# A minibinder against an RNase H type-1 domain-containing protein

The target is an RNase H type-1 domain-containing protein from the Terrabacteria group, and the sequence here may be one domain of it. Its binding site combines the edge of a β-sheet, an acidic turn and a neighbouring helix with both charged and hydrophobic side chains.

Target sequence: MSRAGKHLVLMVDGASRGNPGPSAIGVVVKDAQGQVVKEINEYIGKGTNNVAEYRALIRALEEAKALGARSIEVRSDSELLVSQLQGNYKVKSPDLGPLYLDVVRLLRDFDRHAVVKIPRGENAAADALANRAIDLAVPGSSHEFSAILEKEDKLYVARVPAFGVKGYGATRSEALEMARDEIIKRIRELRGQGKAVPQEERIRVRIAGDEVQ

The binder has 75 residues and meets this site with two helices, loops and a terminal strand.

Starting binder: MSEKNRRLYPQIEVYLIQYKAARREYRANPNGSEELRRRLERAMDVAKAAMDELIAQFDPTPEARRNRRRTTVRA

Predicted structure:
């Protein structure tokens, strides 16, 4: 009979279709040997991606407690969430503050914990779980991505950084429509491969006017 | 506009027309045969690749840089 505390690795992801928009969480719980112990997904209603990221973590921590873990490693592809929990970025949002406090309280219940940033491509399973929950709950919900629109003489070019794709047209609408076609193709390819769909993380950096005098 | 860009525009316009025609037929036939839908997807891909190649040859203008705008694409 082992006397060592149980260790779990918690892969967490929040997804949203719009920011705000239909949102869900995905959680993959792994043991110390890397075997999947549990998978969780849940539609959580309309909200922001950052709220979904925090709620995924809360659900994962609750599950780790229920499974009797004493030591945990959280893996997240959210720069904001990881930076805030490491104390490197303040939590000022009314929507995130209470969630942050819940996470801090839950983390204290473990003998050891770590929160680690991972690349999005390494979080594909959690991403797929979250997106599946949205697809089931809100069929026909839309992904949203930023595009940079340029006009070169008579030609519009729409660039989509999340996929590295472009669309072209004689009008803004035409260029964006072609970019949309390219995004749809790429999402279908990724889903067919069981791979994560890119998500944009929007972080505002605010500089007070008196700081640049 | 550069003389090079001026010579490239008519070729790009041909591929834009081809792309839009194939896309229109594709969208009009959501329940079309697999063969029809693959042919239309391939036609769109070919036109897109041709435009990518032509536009990579463009000499961008200062006005294009000033008209850069950010927006959202839904898919």
């Amino acid at each position: 009979m082992s006397r060592a505390g149980k260790h779990l690795v918690l892969m967490v992801d929040g997804a949203s279709r719009g920011n705000p928009g239909p949102s869900a969480i995905g959680v993959v719980v792994k043991d110390a040997q890397g075997q999947v112990v549990k998978e969780i997904n849940e539609y959580i209603g309309k909200g922001t991606n950052n709220v979904a990221e925090y709620r995924a973590l809360i659900r994962a921590l609750e599950e780790a407690k229920a499974l009797g873990a004493r030591s945990i490693e959280v893996r997240s592809d959210s720069e904001l969430l990881v930076s805030q929990l490491q104390g490197n970025y303040k939590v000022k949002s009314p929507d995130l503050g209470p969630l942050y406090l819940d996470v801090v309280r839950l983390l204290r219940d473990f003998d050891r914990h770590a929160v680690v940033k991972i690349p999005r491509g390494e979080n594909a399973a959690a991403d797929a779980l979250a997106n599946r929950a949205i697809d089931l709950a809100v069929p026909g919900s839309s992904h949203e991505f930023s595009a940079i629109l340029e006009k070169e003489d008579k030609l519009y070019v729409a660039r989509v950084p999340a996929f590295g794709v472009k669309g072209y047209g004689a009008t803004r609408s035409e260029a964006l429509e072609m970019a949309r076609d390219e995004i749809i193709k790429r999402i279908r390819e990724l889903r067919g491969q069981g791979k994560a769909v890119p998500q944009e993380e929007r972080i505002r950096v605010r500089i007070a006017g008196d700081e640049v005098q | 506009m550069s003389e090079k860009n001026r010579r490239l525009y008519p070729q790009i316009e041909v591929y834009l027309i081809q792309y839009k025609a194939a896309r229109r037929e594709y969208r009009a036939n959501p329940n079309g045969s697999e063969e029809l839908r693959r042919r239309l997807e391939r036609a769109m891909d070919v036109a897109k690749a041709a435009m990518d190649e032509l536009i990579a040859q463009f000499d961008p203008t200062p006005e294009a840089r000033r008209n850069r705008r950010r927006t959202t694409v839904r898919a």

Structures and outcomes alike are computed predictions, with no assay behind them. Each variant is built on the best design so far, called the reference, and compared with it. Residues numbered up to 75 below are the binder's, and higher numbers are the target's.

## The strand tip

A75 pairs its backbone with target H143 and rests against I183. Is the binder predicted to be worse after A75→V?

No, it is predicted to bind better, and this variant becomes the reference. V75 keeps both contacts and also reaches target F145 and I184, so its branched side chain probably fills a hydrophobic recess that alanine leaves partly empty. Elsewhere, binder T61 gains a hydrogen bond to target E152.

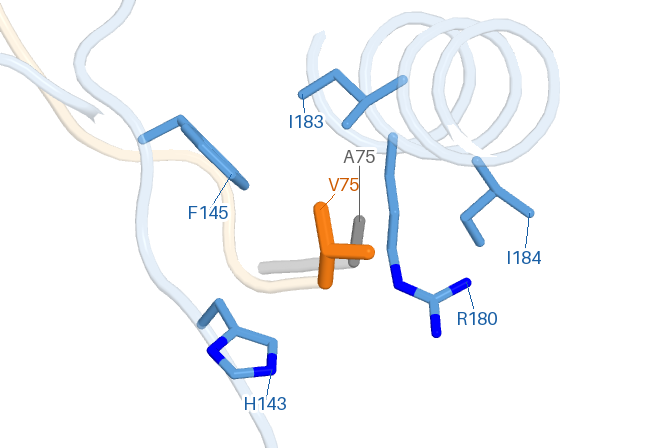
A75→V beside target H143, F145, I183 and I184, with the old side chain gray, the new one orange and target residues blue. Only one of the repeated predictions is pictured each time, with dashes for its possible hydrogen bonds; a bond that most other predictions lack is treated as absent in the text.

## The second helix and the loops

D45, in the second helix, forms a salt bridge with target K185. Would D45→N compromise the binder's hold?

That is unlikely, as the predicted hold stays about the same, and the reference is unchanged. N45 hydrogen-bonds to K185, suggesting that a neutral polar partner is enough here.

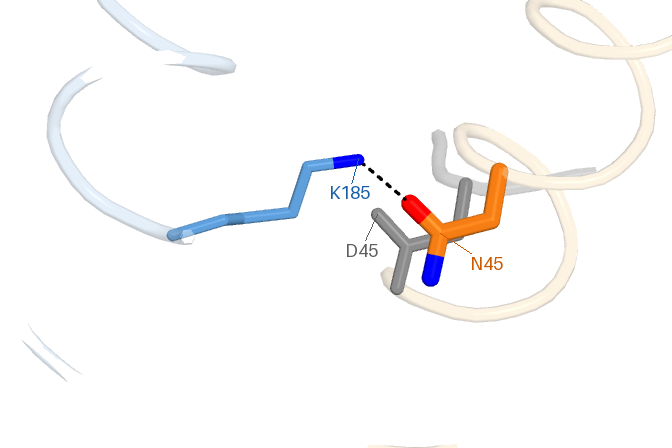
D45→N beside target K185.

Loop residue T61 lies against target E152 and hydrogen-bonds to it. Were the binder to carry T61→Y, how would it fare?

It is expected to fare worse than the reference. Tyrosine still touches E152 but loses the hydrogen bond, probably because its hydroxyl sits much farther from the backbone.

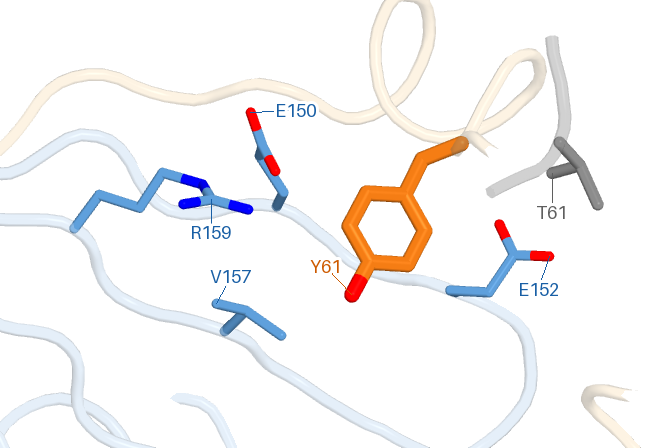
T61→Y with target E150, E152, V157 and R159.

K48, in the second helix, lies along target Y168 and M178 and forms a salt bridge with E182. Is binding enhanced by K48→R?

No, predicted binding is diminished. Arginine keeps the salt bridge but gives up Y168 and M178. Positive charge alone seems insufficient, and the fit of lysine's slender chain probably matters too.

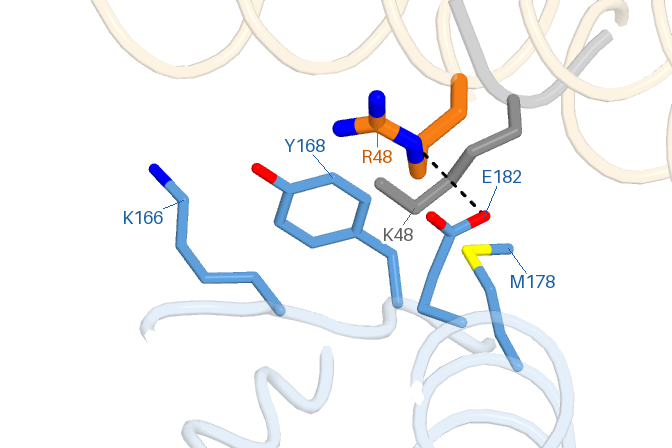
K48→R among target K166, Y168, M178 and E182.

M1, at the binder's amino terminus, touches target D153. What does M1→H do to affinity?

Predicted affinity holds steady, and the reference keeps methionine. Histidine finds no lasting target contact, so the original one probably contributes little.

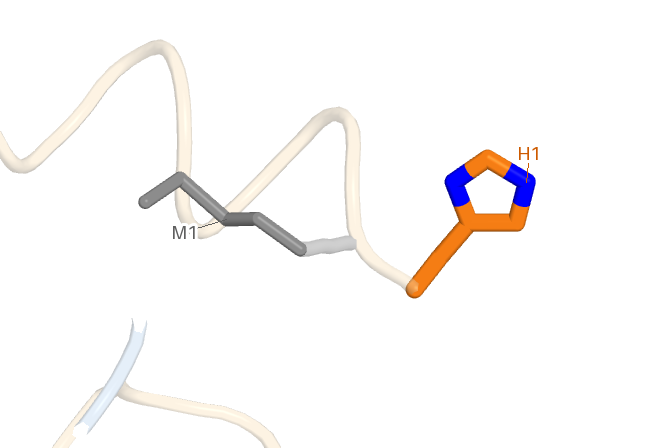
M1→H, with the old binder overlaid on the new pose and no target residue near enough to draw.

## Along the strand

R74 touches target S142 and hydrogen-bonds to it, while its backbone bonds to target R180. Is the binder worse after R74→P?

Yes, it is predicted to bind worse. The R180 bond survives, but the S142 contacts disappear, as does the bond from binder T61 to target E152. Proline has no side-chain hydrogen-bond donor, and its ring may also strain the strand.

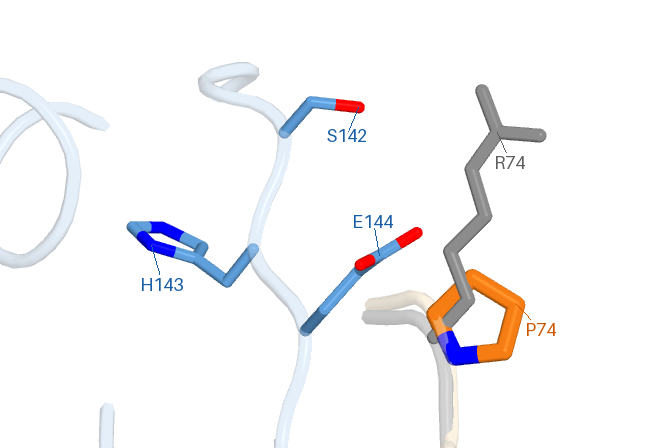
R74→P alongside target S142, H143 and E144.

## The helices and the connecting loop

L16, in the first helix, sits against target Y168 and G169, while loop residue F58 touches target E152 and L155. Would L16→R/F58→L compromise the hold?

That is unlikely, as the hold is predicted to tighten, and both swaps enter the reference. R16 touches G169 and forms a salt bridge with target E174, while binder K20 loses its own bridge to that residue. L58 has no stable contact. Binder Y9 shifts from target L155 toward E152 and D153, and M1 leaves D153. The new charge pair may help, but neither swap can be credited alone.

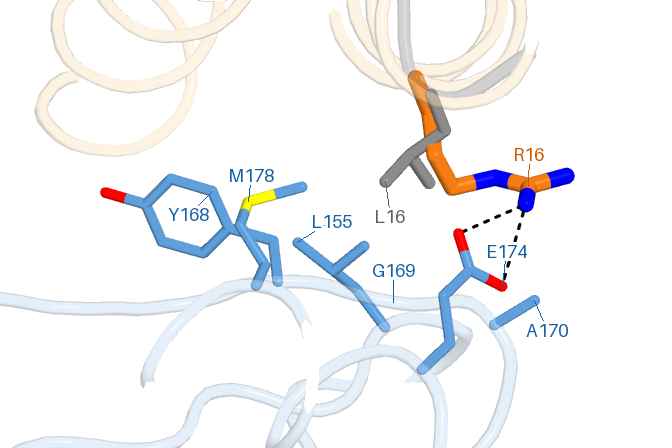
L16→R with target L155, Y168, G169 and E174.

A64, in the loop before the strand, touches target E152. How would a binder carrying A64→I fare?

It is modelled as on par with the reference, which keeps alanine. Isoleucine makes no persistent target contact, so its extra hydrophobic surface apparently goes unused.

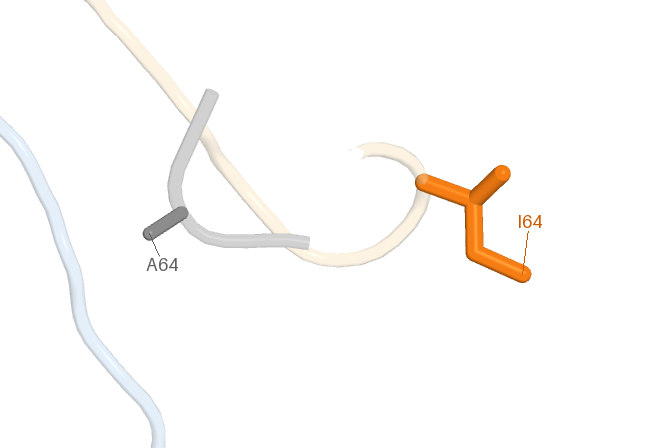
A64→I, with the old binder superposed on the new pose and no target residue in drawing range.

In the current reference, K48 lies against target Y168, M178 and E182 and hydrogen-bonds to the backbone of K166, while loop residue P60 grazes target E152. Is binding enhanced by K48→M/P60→V?

No, predicted binding is greatly diminished. M48 keeps the packing but loses the hydrogen bond, and V60 settles against E152. The first helix also shifts its contacts: R16 loses packing, and Y19 trades its bond to target D181 for one to E182. Losing lysine's charged tip is a plausible cause, though this variant does not separate the swaps.

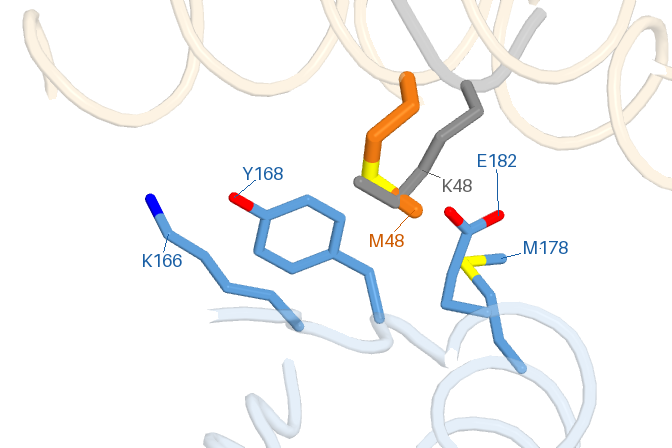
K48→M among target K166, Y168, M178 and E182.

Loop residue E63 only brushes target K151. What does E63→Q do to affinity?

Nothing meaningful is predicted, and the reference stands. Glutamine has no steady partner, suggesting that the marginal contact with K151 is worth little.

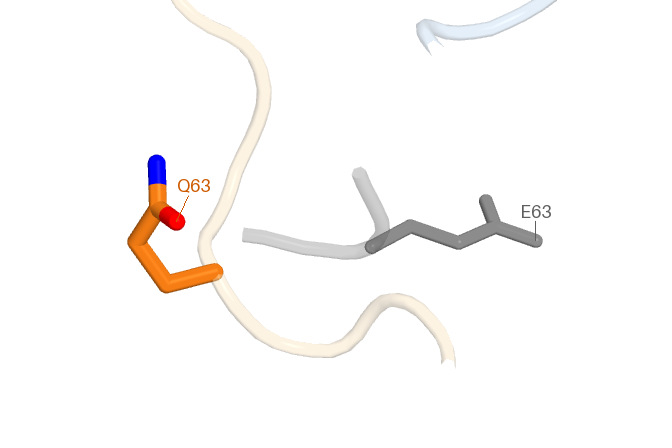
E63→Q, with the old binder laid over the new pose and no target residue close enough to show.

In the second helix, D45 pairs with target K185, while D52 touches target Y168 and hydrogen-bonds to it. Is the binder worse after D45→E/D52→V?

Yes, it is expected to bind worse. E45 preserves the salt bridge, but V52 cannot make the hydrogen bond and scarcely reaches Y168. Binder M51 loses contact with that ring too. The looser grip on Y168 is the likelier explanation, although neither swap is tested alone.

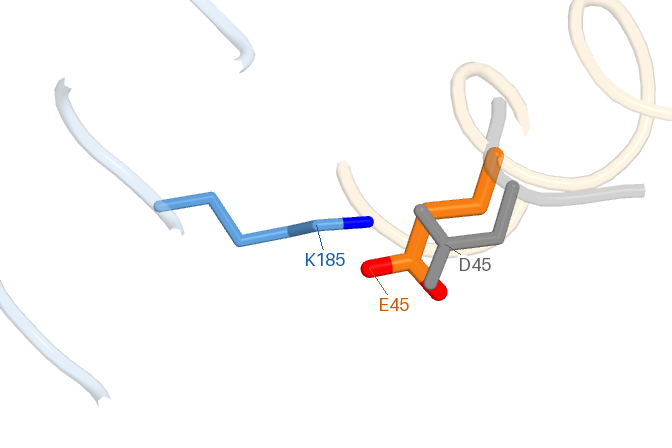
D45→E beside target K185.

## The strand and the second helix

V75 nestles among target F145, I183 and I184, its backbone paired with H143. Would V75→E compromise the hold?

Yes, the predicted hold weakens. Glutamate keeps the backbone pairing but leaves the hydrophobic cluster to lie against H143. Together with the alanine comparison, this suggests that the recess rewards nonpolar bulk and accommodates a charge poorly.

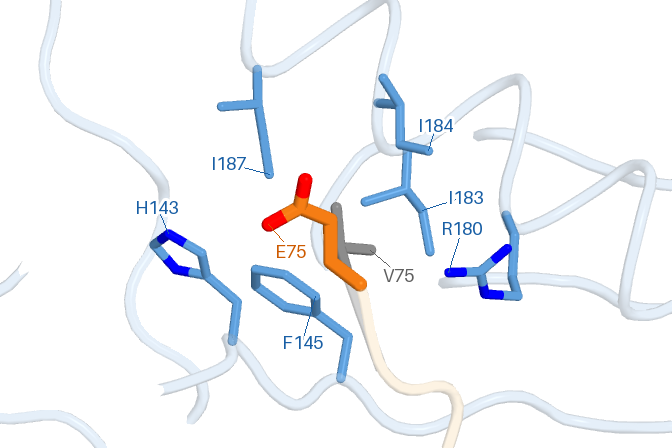
V75→E with target H143, F145, I183 and I184.

K48 runs past target Y168, M178 and E182 and bonds to the K166 backbone. Were the binder to carry K48→Q, how would it fare?

It is predicted to fare far worse than the reference. Glutamine still touches M178 and E182 but loses Y168 and the backbone bond. Across the replacements tried here, the likely requirement is a slim chain together with a positive tip, which only lysine supplies.

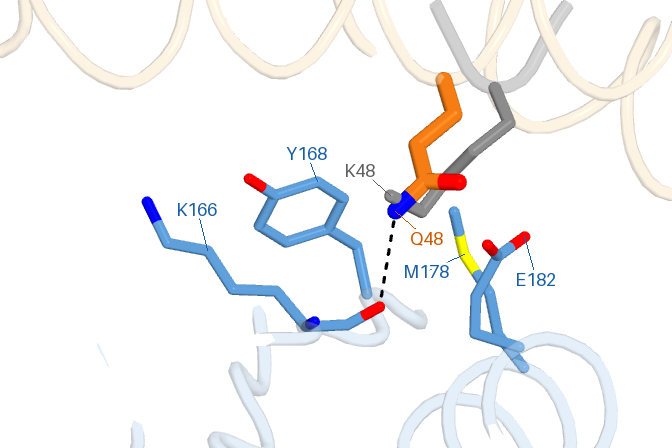
K48→Q among target K166, Y168, M178 and E182.

D45 forms its salt bridge with target K185, while strand residue R69 pairs its backbone with target L149 and sits near the like charge of R172. Is binding enhanced by D45→S/R69→L?

No, computed binding is essentially unaltered, and neither swap is kept. S45 hydrogen-bonds to K185, and L69 retains the backbone pairing while adding side-chain contact with L149. Removing a possible repulsion brings no net benefit, so the effects may be small or may cancel.

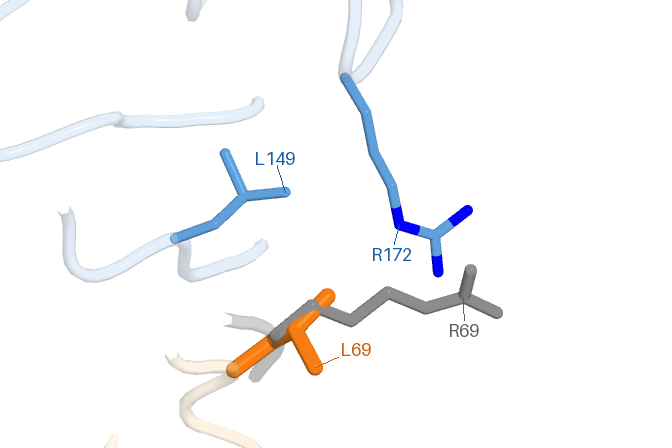
R69→L beside target L149 and R172.

E41 barely reaches target R188, and strand residue T72 rests on target E144. What does E41→Y/T72→W do to affinity?

Modelled affinity stays about level, so the reference is retained. Y41 only skims K185 and R188, whereas W72 spreads across E144, F145, S146 and R202. The contacts do not explain why this broader footprint brings no gain.

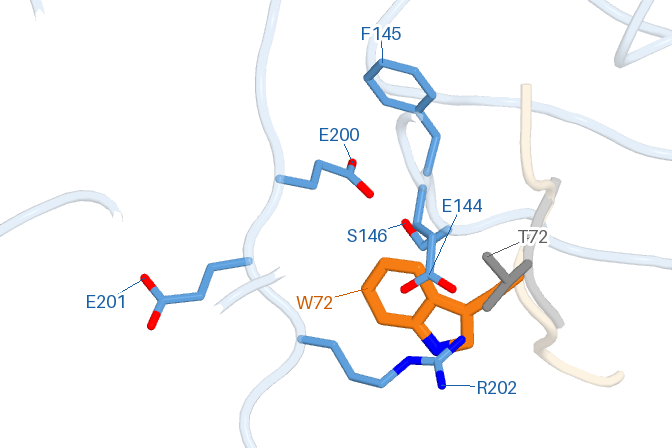
T72→W with target E144, F145, S146 and R202.

## The first helix

K20 lies against target E174, without a salt bridge in the current reference. Is the binder worse after K20→F?

No, it is predicted to bind better, and F20 joins the reference. The ring keeps contact with E174 and also reaches target M178, whose flexible, sulfur-containing side chain suits an aromatic neighbour. That packing probably accounts for the gain, which comes even though binder R27 loses its salt bridges to target E177 and D181.

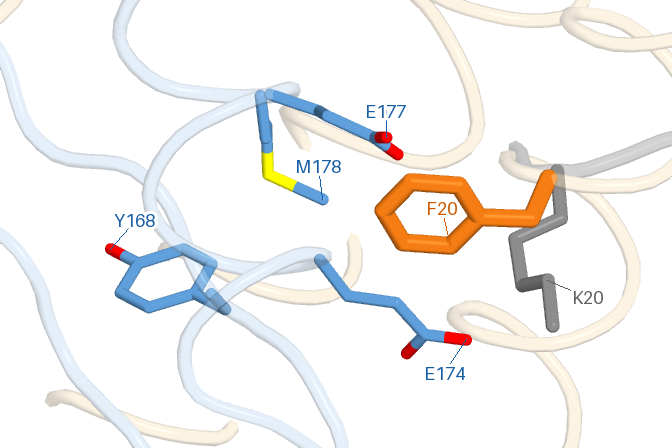
K20→F with target Y168, E174, E177 and M178.

R16 lies over target G169 and A170 and forms a salt bridge with E174. Would R16→Y compromise the hold?

Yes, the predicted hold is far weaker. Tyrosine touches L155, G169 and A170 but makes no salt bridge. Its broad, rigid ring may fit poorly so close to the target's backbone, though the contacts alone do not establish this.

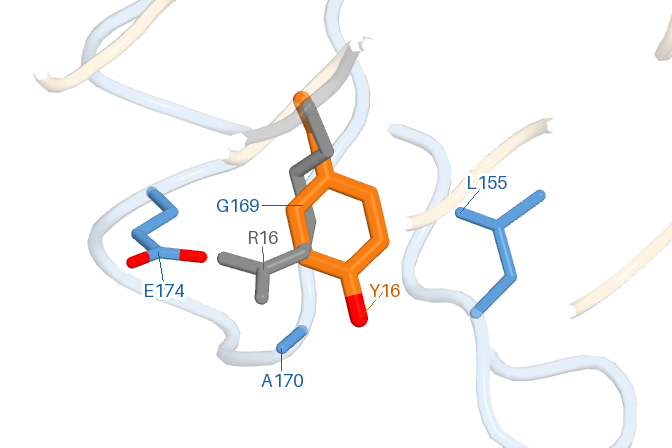
R16→Y with target L155, G169, A170 and E174.

The reference still has R16 against target G169 and A170 and paired with E174. How would it fare with R16→L?

It is expected to be on par with the reference, and arginine stays. Leucine rests on Y168 and G169, as in the starting design. The salt bridge thus appears replaceable, pointing to shape as tyrosine's problem. Because F20 is now present, this result does not settle which swap drives the earlier gain from L16→R/F58→L.

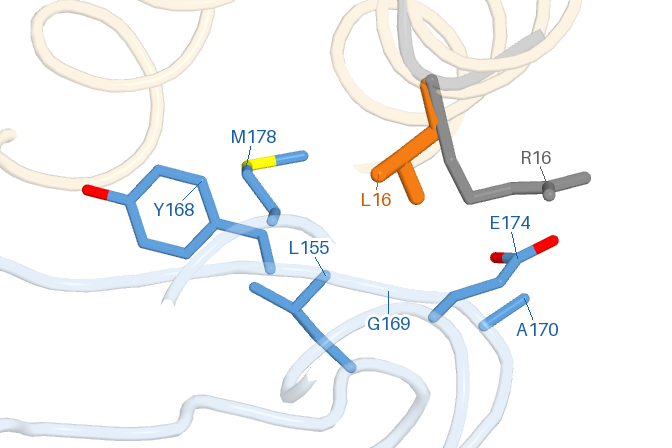
R16→L with target L155, Y168, G169 and E174.

## The whole interface

The best design carries L16→R/K20→F/F58→L/A75→V. It is predicted to bind far better than the starting binder, and its interface is modelled with confidence.

Final binder: MSEKNRRLYPQIEVYRIQYFAARREYRANPNGSEELRRRLERAMDVAKAAMDELIAQLDPTPEARRNRRRTTVRV

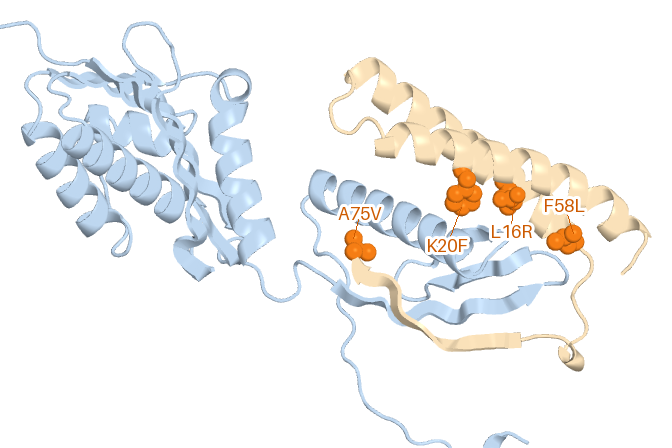
The final complex, with the target pale blue, the binder pale orange and side chains that differ from the start shown as orange spheres.

The predictions favor a binder strand that pairs with the target's sheet edge from H143 to K151 and ends in a branched hydrophobic residue, valine at 75, against target F145, I183 and I184. On the helices, they favor lysine at 48 beside target Y168, M178 and E182, phenylalanine at 20 against M178, and a nonaromatic side chain such as arginine or leucine at 16. A hydrogen-bonding partner for Y168 at 52 probably helps, as does threonine at 61 near target E152.

The predictions disfavor replacing K48, especially with a neutral residue, and placing tyrosine at 16 or 61, proline at 74 or glutamate at 75. Position 45 tolerates neutral polar side chains, and the swaps tried at 1, 41, 63, 64, 69 and 72 leave predicted binding about the same, even where they add contact surface.